The target is an Ig-like domain-containing protein from Eupercaria.

Target sequence: MELLPLLCLCLLTRSGVTSAQTNGPAPITVEEDRYVMLPCSLSNKEDITSGVFDWKKDGADAFFYANGQHSNTGRGGQIQQFKGRVFHFEDELKHGNASIIITNTKVADSGNYTCYFPKLQPPQTFKIELVVGEYVH

Starting nanobody, numbered sequentially along its chain: QVQLQESGGGLVQAGGSLRLSCAASGSLFGFLFTGWYRQAPGKEREFVAAIDSRGYADYADSVKGRFTISRDNAKNTVYLQMNSLKPEDTAVYYCAVFVQGGSVTAYWGQGTQVTVSS

A model of the two together, with the target as the first chain:
Amino acid sequence: MELLPLLCLCLLTRSGVTSAQTNGPAPITVEEDRYVMLPCSLSNKEDITSGVFDWKKDGADAFFYANGQHSNTGRGGQIQQFKGRVFHFEDELKHGNASIIITNTKVADSGNYTCYFPKLQPPQTFKIELVVGEYVH
Amino acid sequence: QVQLQESGGGLVQAGGSLRLSCAASGSLFGFLFTGWYRQAPGKEREFVAAIDSRGYADYADSVKGRFTISRDNAKNTVYLQMNSLKPEDTAVYYCAVFVQGGSVTAYWGQGTQVTVSS
Repeated sequence: MELLPLLCLCLLTRSGVTSAQTNGPAPITVEEDRYVMLPCSLSNKEDITSGVFDWKKDGADAFFYANGQHSNTGRGGQIQQFKGRVFHFEDELKHGNASIIITNTKVADSGNYTCYFPKLQPPQTFKIELVVGEYVH
Repeated sequence: QVQLQESGGGLVQAGGSLRLSCAASGSLFGFLFTGWYRQAPGKEREFVAAIDSRGYADYADSVKGRFTISRDNAKNTVYLQMNSLKPEDTAVYYCAVFVQGGSVTAYWGQGTQVTVSS
């Protein structure tokens, strides 16, 4: 299960950009109209099925999960850009994995994502930069 | 529910080849992708190869150039052609299908043993 995100990243990366940062995973680069997994896993692998995790893109709501209810069941204020295109991995929640997959990627999905666990003690935040498609400079 | 049946495992000498098959049965749901994973004794299950609904394939670095994943849409079957096998490839190989609904769900086969003798 943990390798599913790597699979998506490998299939969707064009630039071959490699990075390792102390503040989280390297920037992720994918093409438009593909799939991308945004990784977010607790190192202690605690069960988060009854917990809360909150994904934002540049401060806007991308995906919200609380105790079995989530953006795709109508929970939270997911912005229109993401409706119907963002999914979590249900069977990974018991292993502390709050990763999401974005389908049919768009250039507008590029941005700075945060994955936030407000109910943990202490609360935890993970950061990822996503770059979709080729750029005109 | 998706049910998966692997076949094609066995004992082979190093440098040899095997072809694994994974036939899916059950009702149709949106398949996100289908893949092969393996687990050696005392190790975590690891990714080997996957192919998405558009035919795009990806591979673990340890198998690139030696393994090829393919699919037969008419038979709802995924194949893993394993060439230039090494003792390090010895593991139970599992087929998995990832189905998208309100979330992503994985369905796993029972596994098939691949043993590569030196």

None of these binders has been made or tested, so all structures and binding effects are predictions.

The first variant carries A57→L in CDR2. The starting design cannot be placed reliably on the target, so A57 has no known partners. The binder bearing this substitution is predicted to stick worse than the start, which remains the incumbent. The variant's position is also uncertain, leaving no contacts to explain the drop.

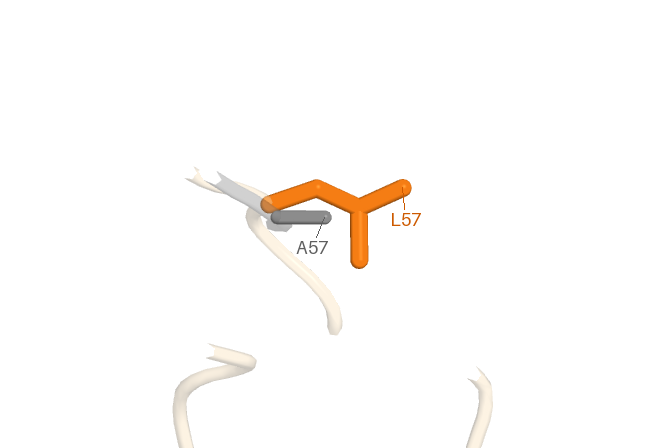
A57→L, with the old binder laid onto the new pose, the old side chain gray and the new one orange; target residues, blue elsewhere, are too distant to draw. Each close-up shows one of several predicted models, with close polar atoms joined by dashes; some don't hold up in repeat predictions, and the text doesn't count them.

Next, L32→V/Y56→F/G101→A alters all three CDRs, at positions with no established contacts. Computed scoring places it below the incumbent. No dependable binding mode emerges, and the effects of the shorter side chain, missing hydroxyl and added methyl cannot be separated.

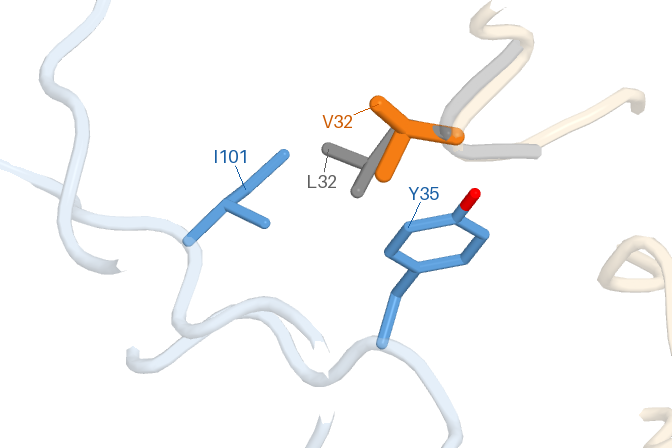
L32→V near target Y35 and I101, with the old binder laid onto the new pose.

Y56→N/S103→N puts asparagines into CDR2 and CDR3, again replacing residues whose partners are unknown. Basically, the pair pushes predicted binding downward. The new amides could form hydrogen bonds, but the complex remains too uncertain to suggest a cause.

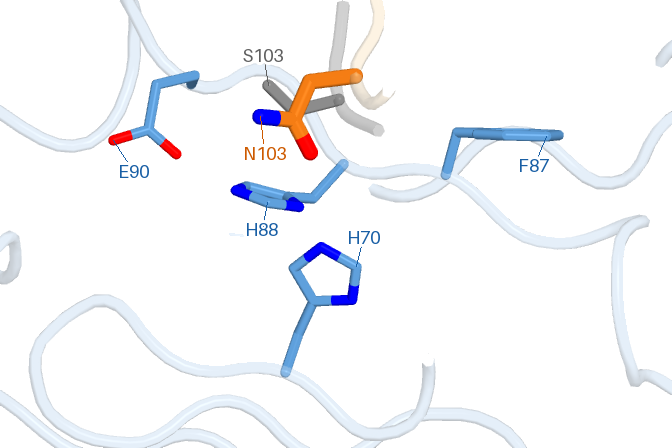
S103→N beside target H70, F87, H88 and E90.

L32→Y/A106→G adds a ring to CDR1 and removes a methyl from CDR3; neither old residue has an assignable contact. The model says this weakens the interface. There is still no trustworthy placement to interpret, and the starting design stays.

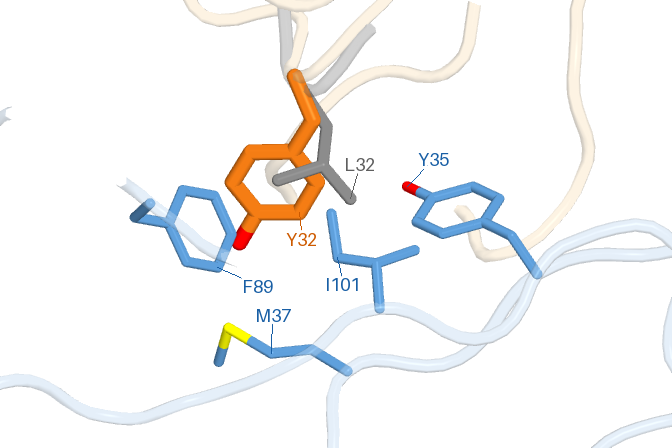
L32→Y near target Y35, M37, F89 and I101, with the old binder laid onto the new pose.

V104→I/T105→R/A106→T rewrites three consecutive CDR3 residues, none with a defined partner. The binder bearing them is predicted to stick better and becomes the incumbent.

A credible complex now appears. Binder I104 nestles against target F87, F89 and I101, while its backbone hydrogen-bonds to the backbones of target H88 and E90. Binder R105 only grazes target E90 and D91, and binder T106 brushes that same aspartate. Isoleucine's extra carbon may fill the hydrophobic patch well enough to hold the two backbones together, although no single substitution can take the credit.

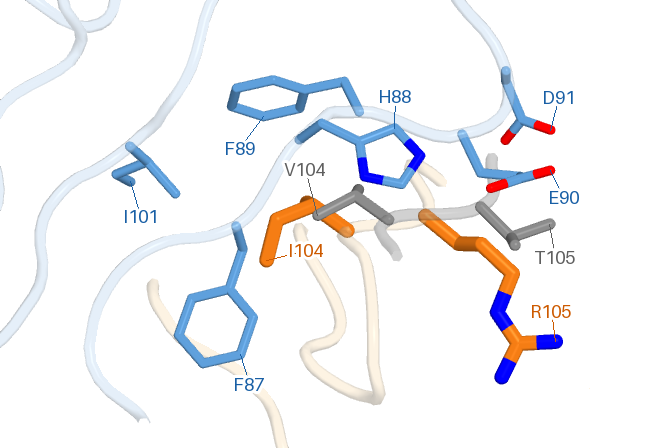
V104→I/T105→R with target F87, H88, F89, E90, D91 and I101.

R54→F/D58→M removes two charges from CDR2. Binder R54 forms a salt bridge with target D33 but also sits near the positive target R34, while binder D58 rests on target L11. Scoring of the modelled pair places it above the incumbent, and both substitutions carry forward.

The binder shifts, with F54 lying against target R34 and Y35, and M58 against target C10 and R14. Binder F33 also gains contact with target Y35, and binder W108 with target L3. Relieving repulsion between arginines and taking a carboxylate off a greasy surface plausibly outweigh the lost salt bridge.

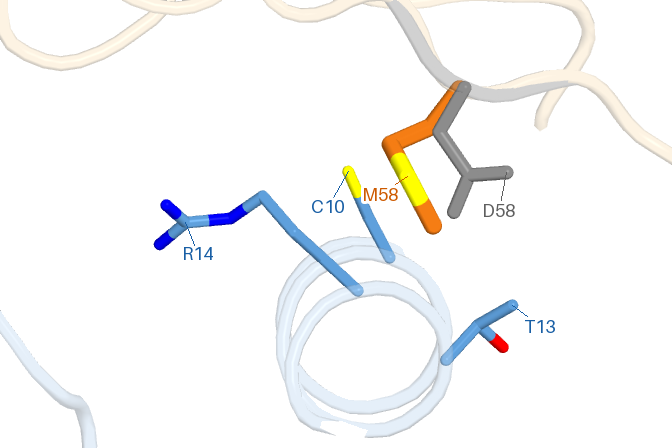
D58→M near target C10, T13 and R14, with the old binder laid onto the new pose.

D52→S/F54→G/Q100→M/G101→D spans CDR2 and CDR3. Binder D52 packs against and hydrogen-bonds to target Y35, and binder F54 covers target R34 and Y35. Binder Q100 leans on target F87, which binder G101 just reaches. Basically, this set pushes predicted binding sharply downward, and it is dropped.

The variant no longer has a reliable placement. Losing the F54 ring or putting a charge beside target F87 could each be costly, but the four changes obscure one another.

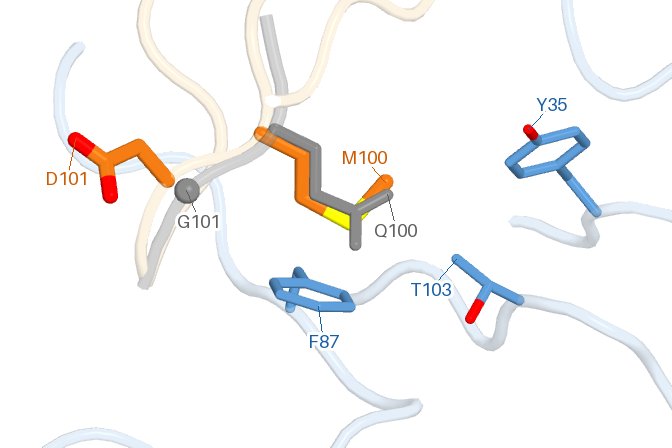
Q100→M/G101→D near target Y35, F87 and T103.

G102→M changes a CDR3 glycine that makes a backbone hydrogen bond to target N72. The model says this strengthens the interface, making the variant the new incumbent.

M102 keeps the hydrogen bond and adds packing against target N72. Because the substitution comes alone, the gain belongs to it, probably through covering more surface while preserving an existing bond.

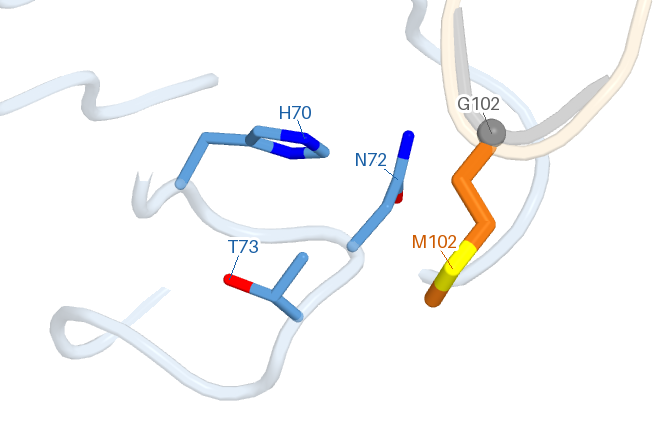
G102→M beside target H70, N72 and T73.

In I51→L/F98→Y, the CDR2 isoleucine has no lasting target contact, and the CDR3 phenylalanine touches target L7. The binder bearing both is expected to stick about as well as the incumbent, which stays in place.

L51 likewise finds no partner, and Y98 still meets target L7. These conservative changes leave the contacts as they were, which fits the flat result.

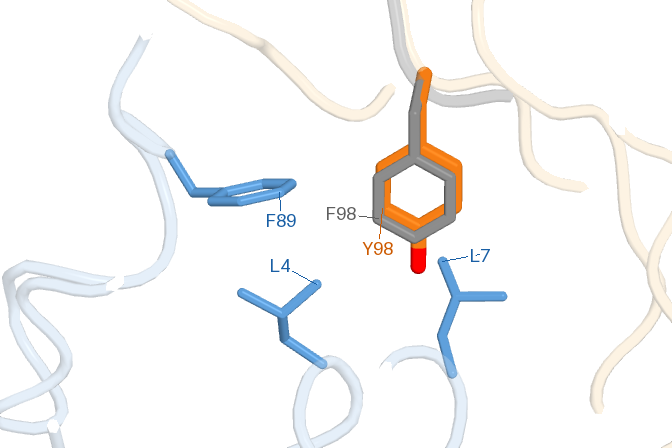
F98→Y with target L4, L7 and F89.

F29→S/D52→S/F98→Y/Q100→R involves every CDR. In the current incumbent, neither F29 nor D52 holds a consistent contact; F98 meets target L7 and Q100 meets target F87. Computed scoring places the variant above the incumbent, so all four substitutions are kept.

The binder resettles. Its Y98 now lies against target F89, its R100 stays on target F87, its S52 grazes target Y35, and its S29 remains unengaged. Binder L32 and S53 gain backbone hydrogen bonds to target Y35, and binder F33 reaches target F89, while binder S103 stops packing against target H88. The benefit may come from this overall reseating. D52→S and F98→Y have both appeared in variants that brought no gain, so neither is shown to help alone.

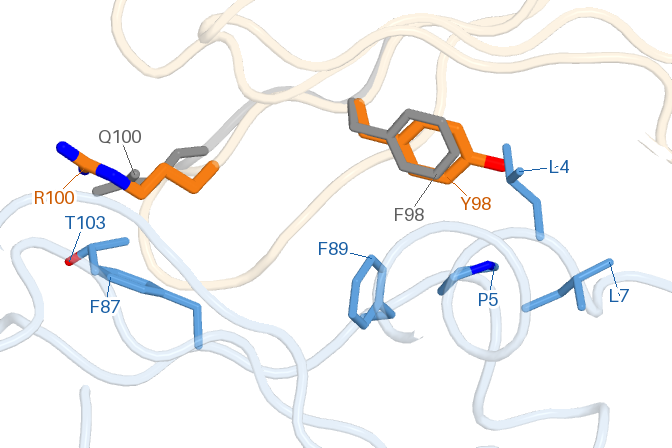
F98→Y/Q100→R with target L4, P5, L7, F87, F89 and T103.

F31→V shrinks a CDR1 residue that makes no sustained contact with the target. Basically, predicted binding goes nowhere, and the incumbent keeps F31.

V31 is equally uninvolved, which probably explains the tolerance. Binder F33 picks up target Y35 and I101, and binder Y98 picks up target L9, but these extra contacts bring no clear advantage.

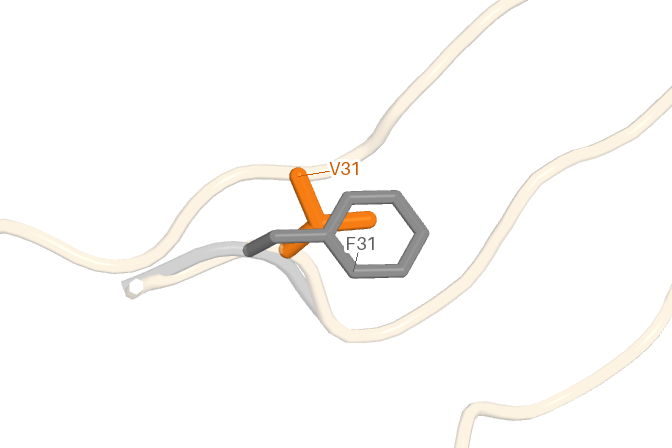
F31→V, with no target residue near enough to draw.

The next variant is F33→L/A57→R/Y98→E/I104→S. In CDR1, F33 touches target L9 and F89; in CDR2, A57 has no regular partner. In CDR3, Y98 meets target F89, and I104 packs against target F87, H88, F89 and I101 alongside its backbone hydrogen bonds. The model says the set greatly weakens the interface, and it is discarded.

No convincing complex remains. All three binder side chains around target F89 become smaller, charged or polar, so loss of that hydrophobic cluster is a likely cause, though the added arginine may contribute.

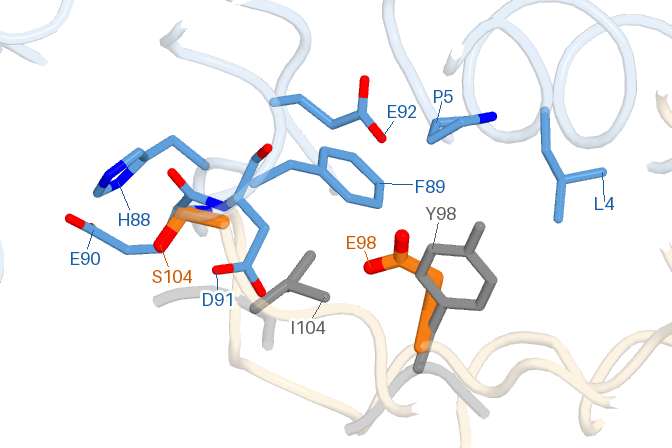
Y98→E/I104→S laid onto the earlier design's pose, near target L4, P5 and H88 through E92.

F33→Y/A50→L/S52→Y/S103→N enlarges four side chains. Binder F33 sits on target L9 and F89, and binder S103 hydrogen-bonds to target E90. In CDR2, A50 has no stable contact and S52 skims target Y35. The binder bearing these substitutions is predicted to stick far worse than the incumbent.

Its placement is unreliable, so new contacts cannot be read. Crowding is one reasonable guess, and burying a hydroxyl at position 33 among nonpolar groups is another.

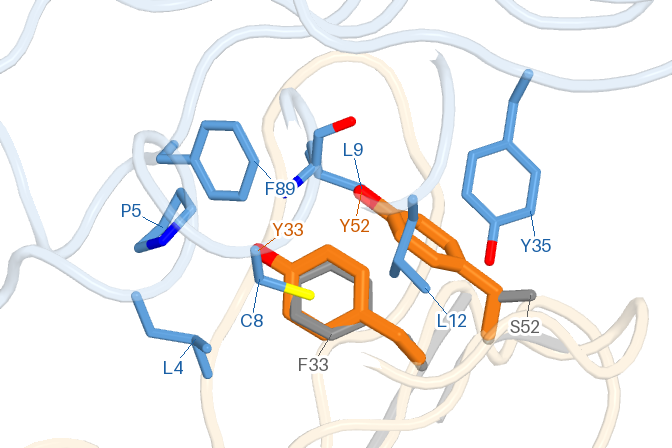
F33→Y/S52→Y laid onto the earlier design's pose, near target residues including L9, L12, Y35 and F89.

A57→T/V99→K changes a CDR2 and a CDR3 residue, neither in persistent contact with the target. Scoring of the modelled variant places it far below the incumbent.

The new residues find no partners either, yet the binder moves: its F33 loses target F89 and its I104 loses target I101. The damage seems indirect, perhaps because lysine or the branched threonine disturbs the loops that present those side chains.

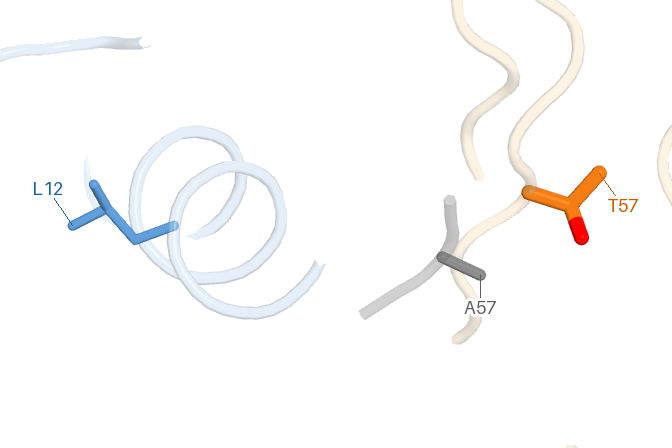
A57→T near target L12.

M58→D/R105→T restores two starting residues. Binder M58 currently rests on target L12, while binder R105 lies along target E90 and forms a salt bridge with target D91. Basically, the reversal drives predicted binding steeply downward, and the incumbent stands.

D58 sits against target C10 and L11, and T105 scarcely reaches target D91. Binder F33 and Y98 both lose target F89, with F33 gaining target L12, and binder S103 trades its hydrogen bond to target E90 for packing against target H88. The missing salt bridge and a charge on a nonpolar surface may both matter; their shares are unresolved.

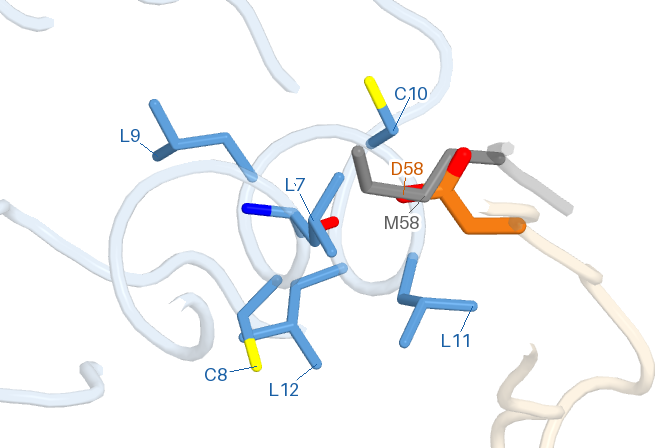
M58→D beside target L7 through L12.

The best design overall carries F29→S/D52→S/R54→F/D58→M/F98→Y/Q100→R/G102→M/V104→I/T105→R/A106→T. It is predicted to bind far better than the start, through a confidently modelled interface.

Final sequence: QVQLQESGGGLVQAGGSLRLSCAASGSLSGFLFTGWYRQAPGKEREFVAAISSFGYAMYADSVKGRFTISRDNAKNTVYLQMNSLKPEDTAVYYCAVYVRGMSIRTYWGQGTQVTVSS

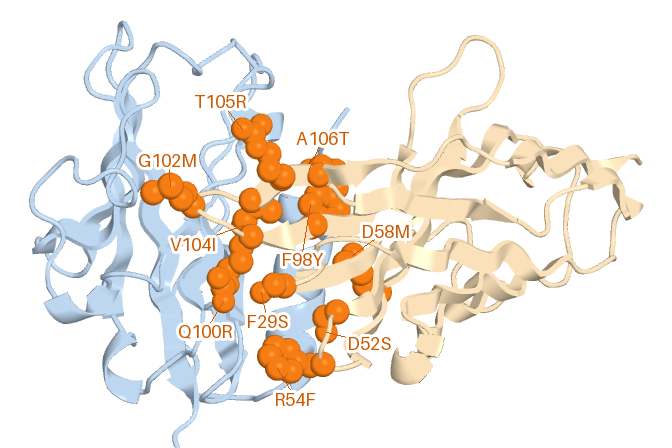
The whole final complex, with the target pale blue, the binder pale orange and side chains that differ from the start as orange spheres.

For this target, the predictions favor hydrophobic cover over its F87, F89 and I101. The binder supplies this with isoleucine at 104, aromatic rings at 33 and 98, and the long R100 side chain. Polar contacts line up CDR3 around that core: binder 104 pairs its backbone with target H88 and E90, binder S103 hydrogen-bonds to target E90, and target D91 receives a salt bridge from binder R105 and a backbone hydrogen bond from binder T106. Methionine at 102, against target N72 and T73, is the only gain traced to a single substitution.

Elsewhere, the models favor a ring at binder 54 against target R34 and Y35, with binder L32 and S53 hydrogen-bonding to that tyrosine. Nonpolar residues suit the target's helical leucines, with binder M58 on L12 and framework F47 on L7. The combined variants suggest avoiding small or charged replacements around target F89, an acid at binder 58 together with loss of R105, and added bulk across binder 33, 50, 52 and 103. Binder 57 and 99 also call for care, since changing them together lowers predicted binding greatly even though neither holds a contact with the target.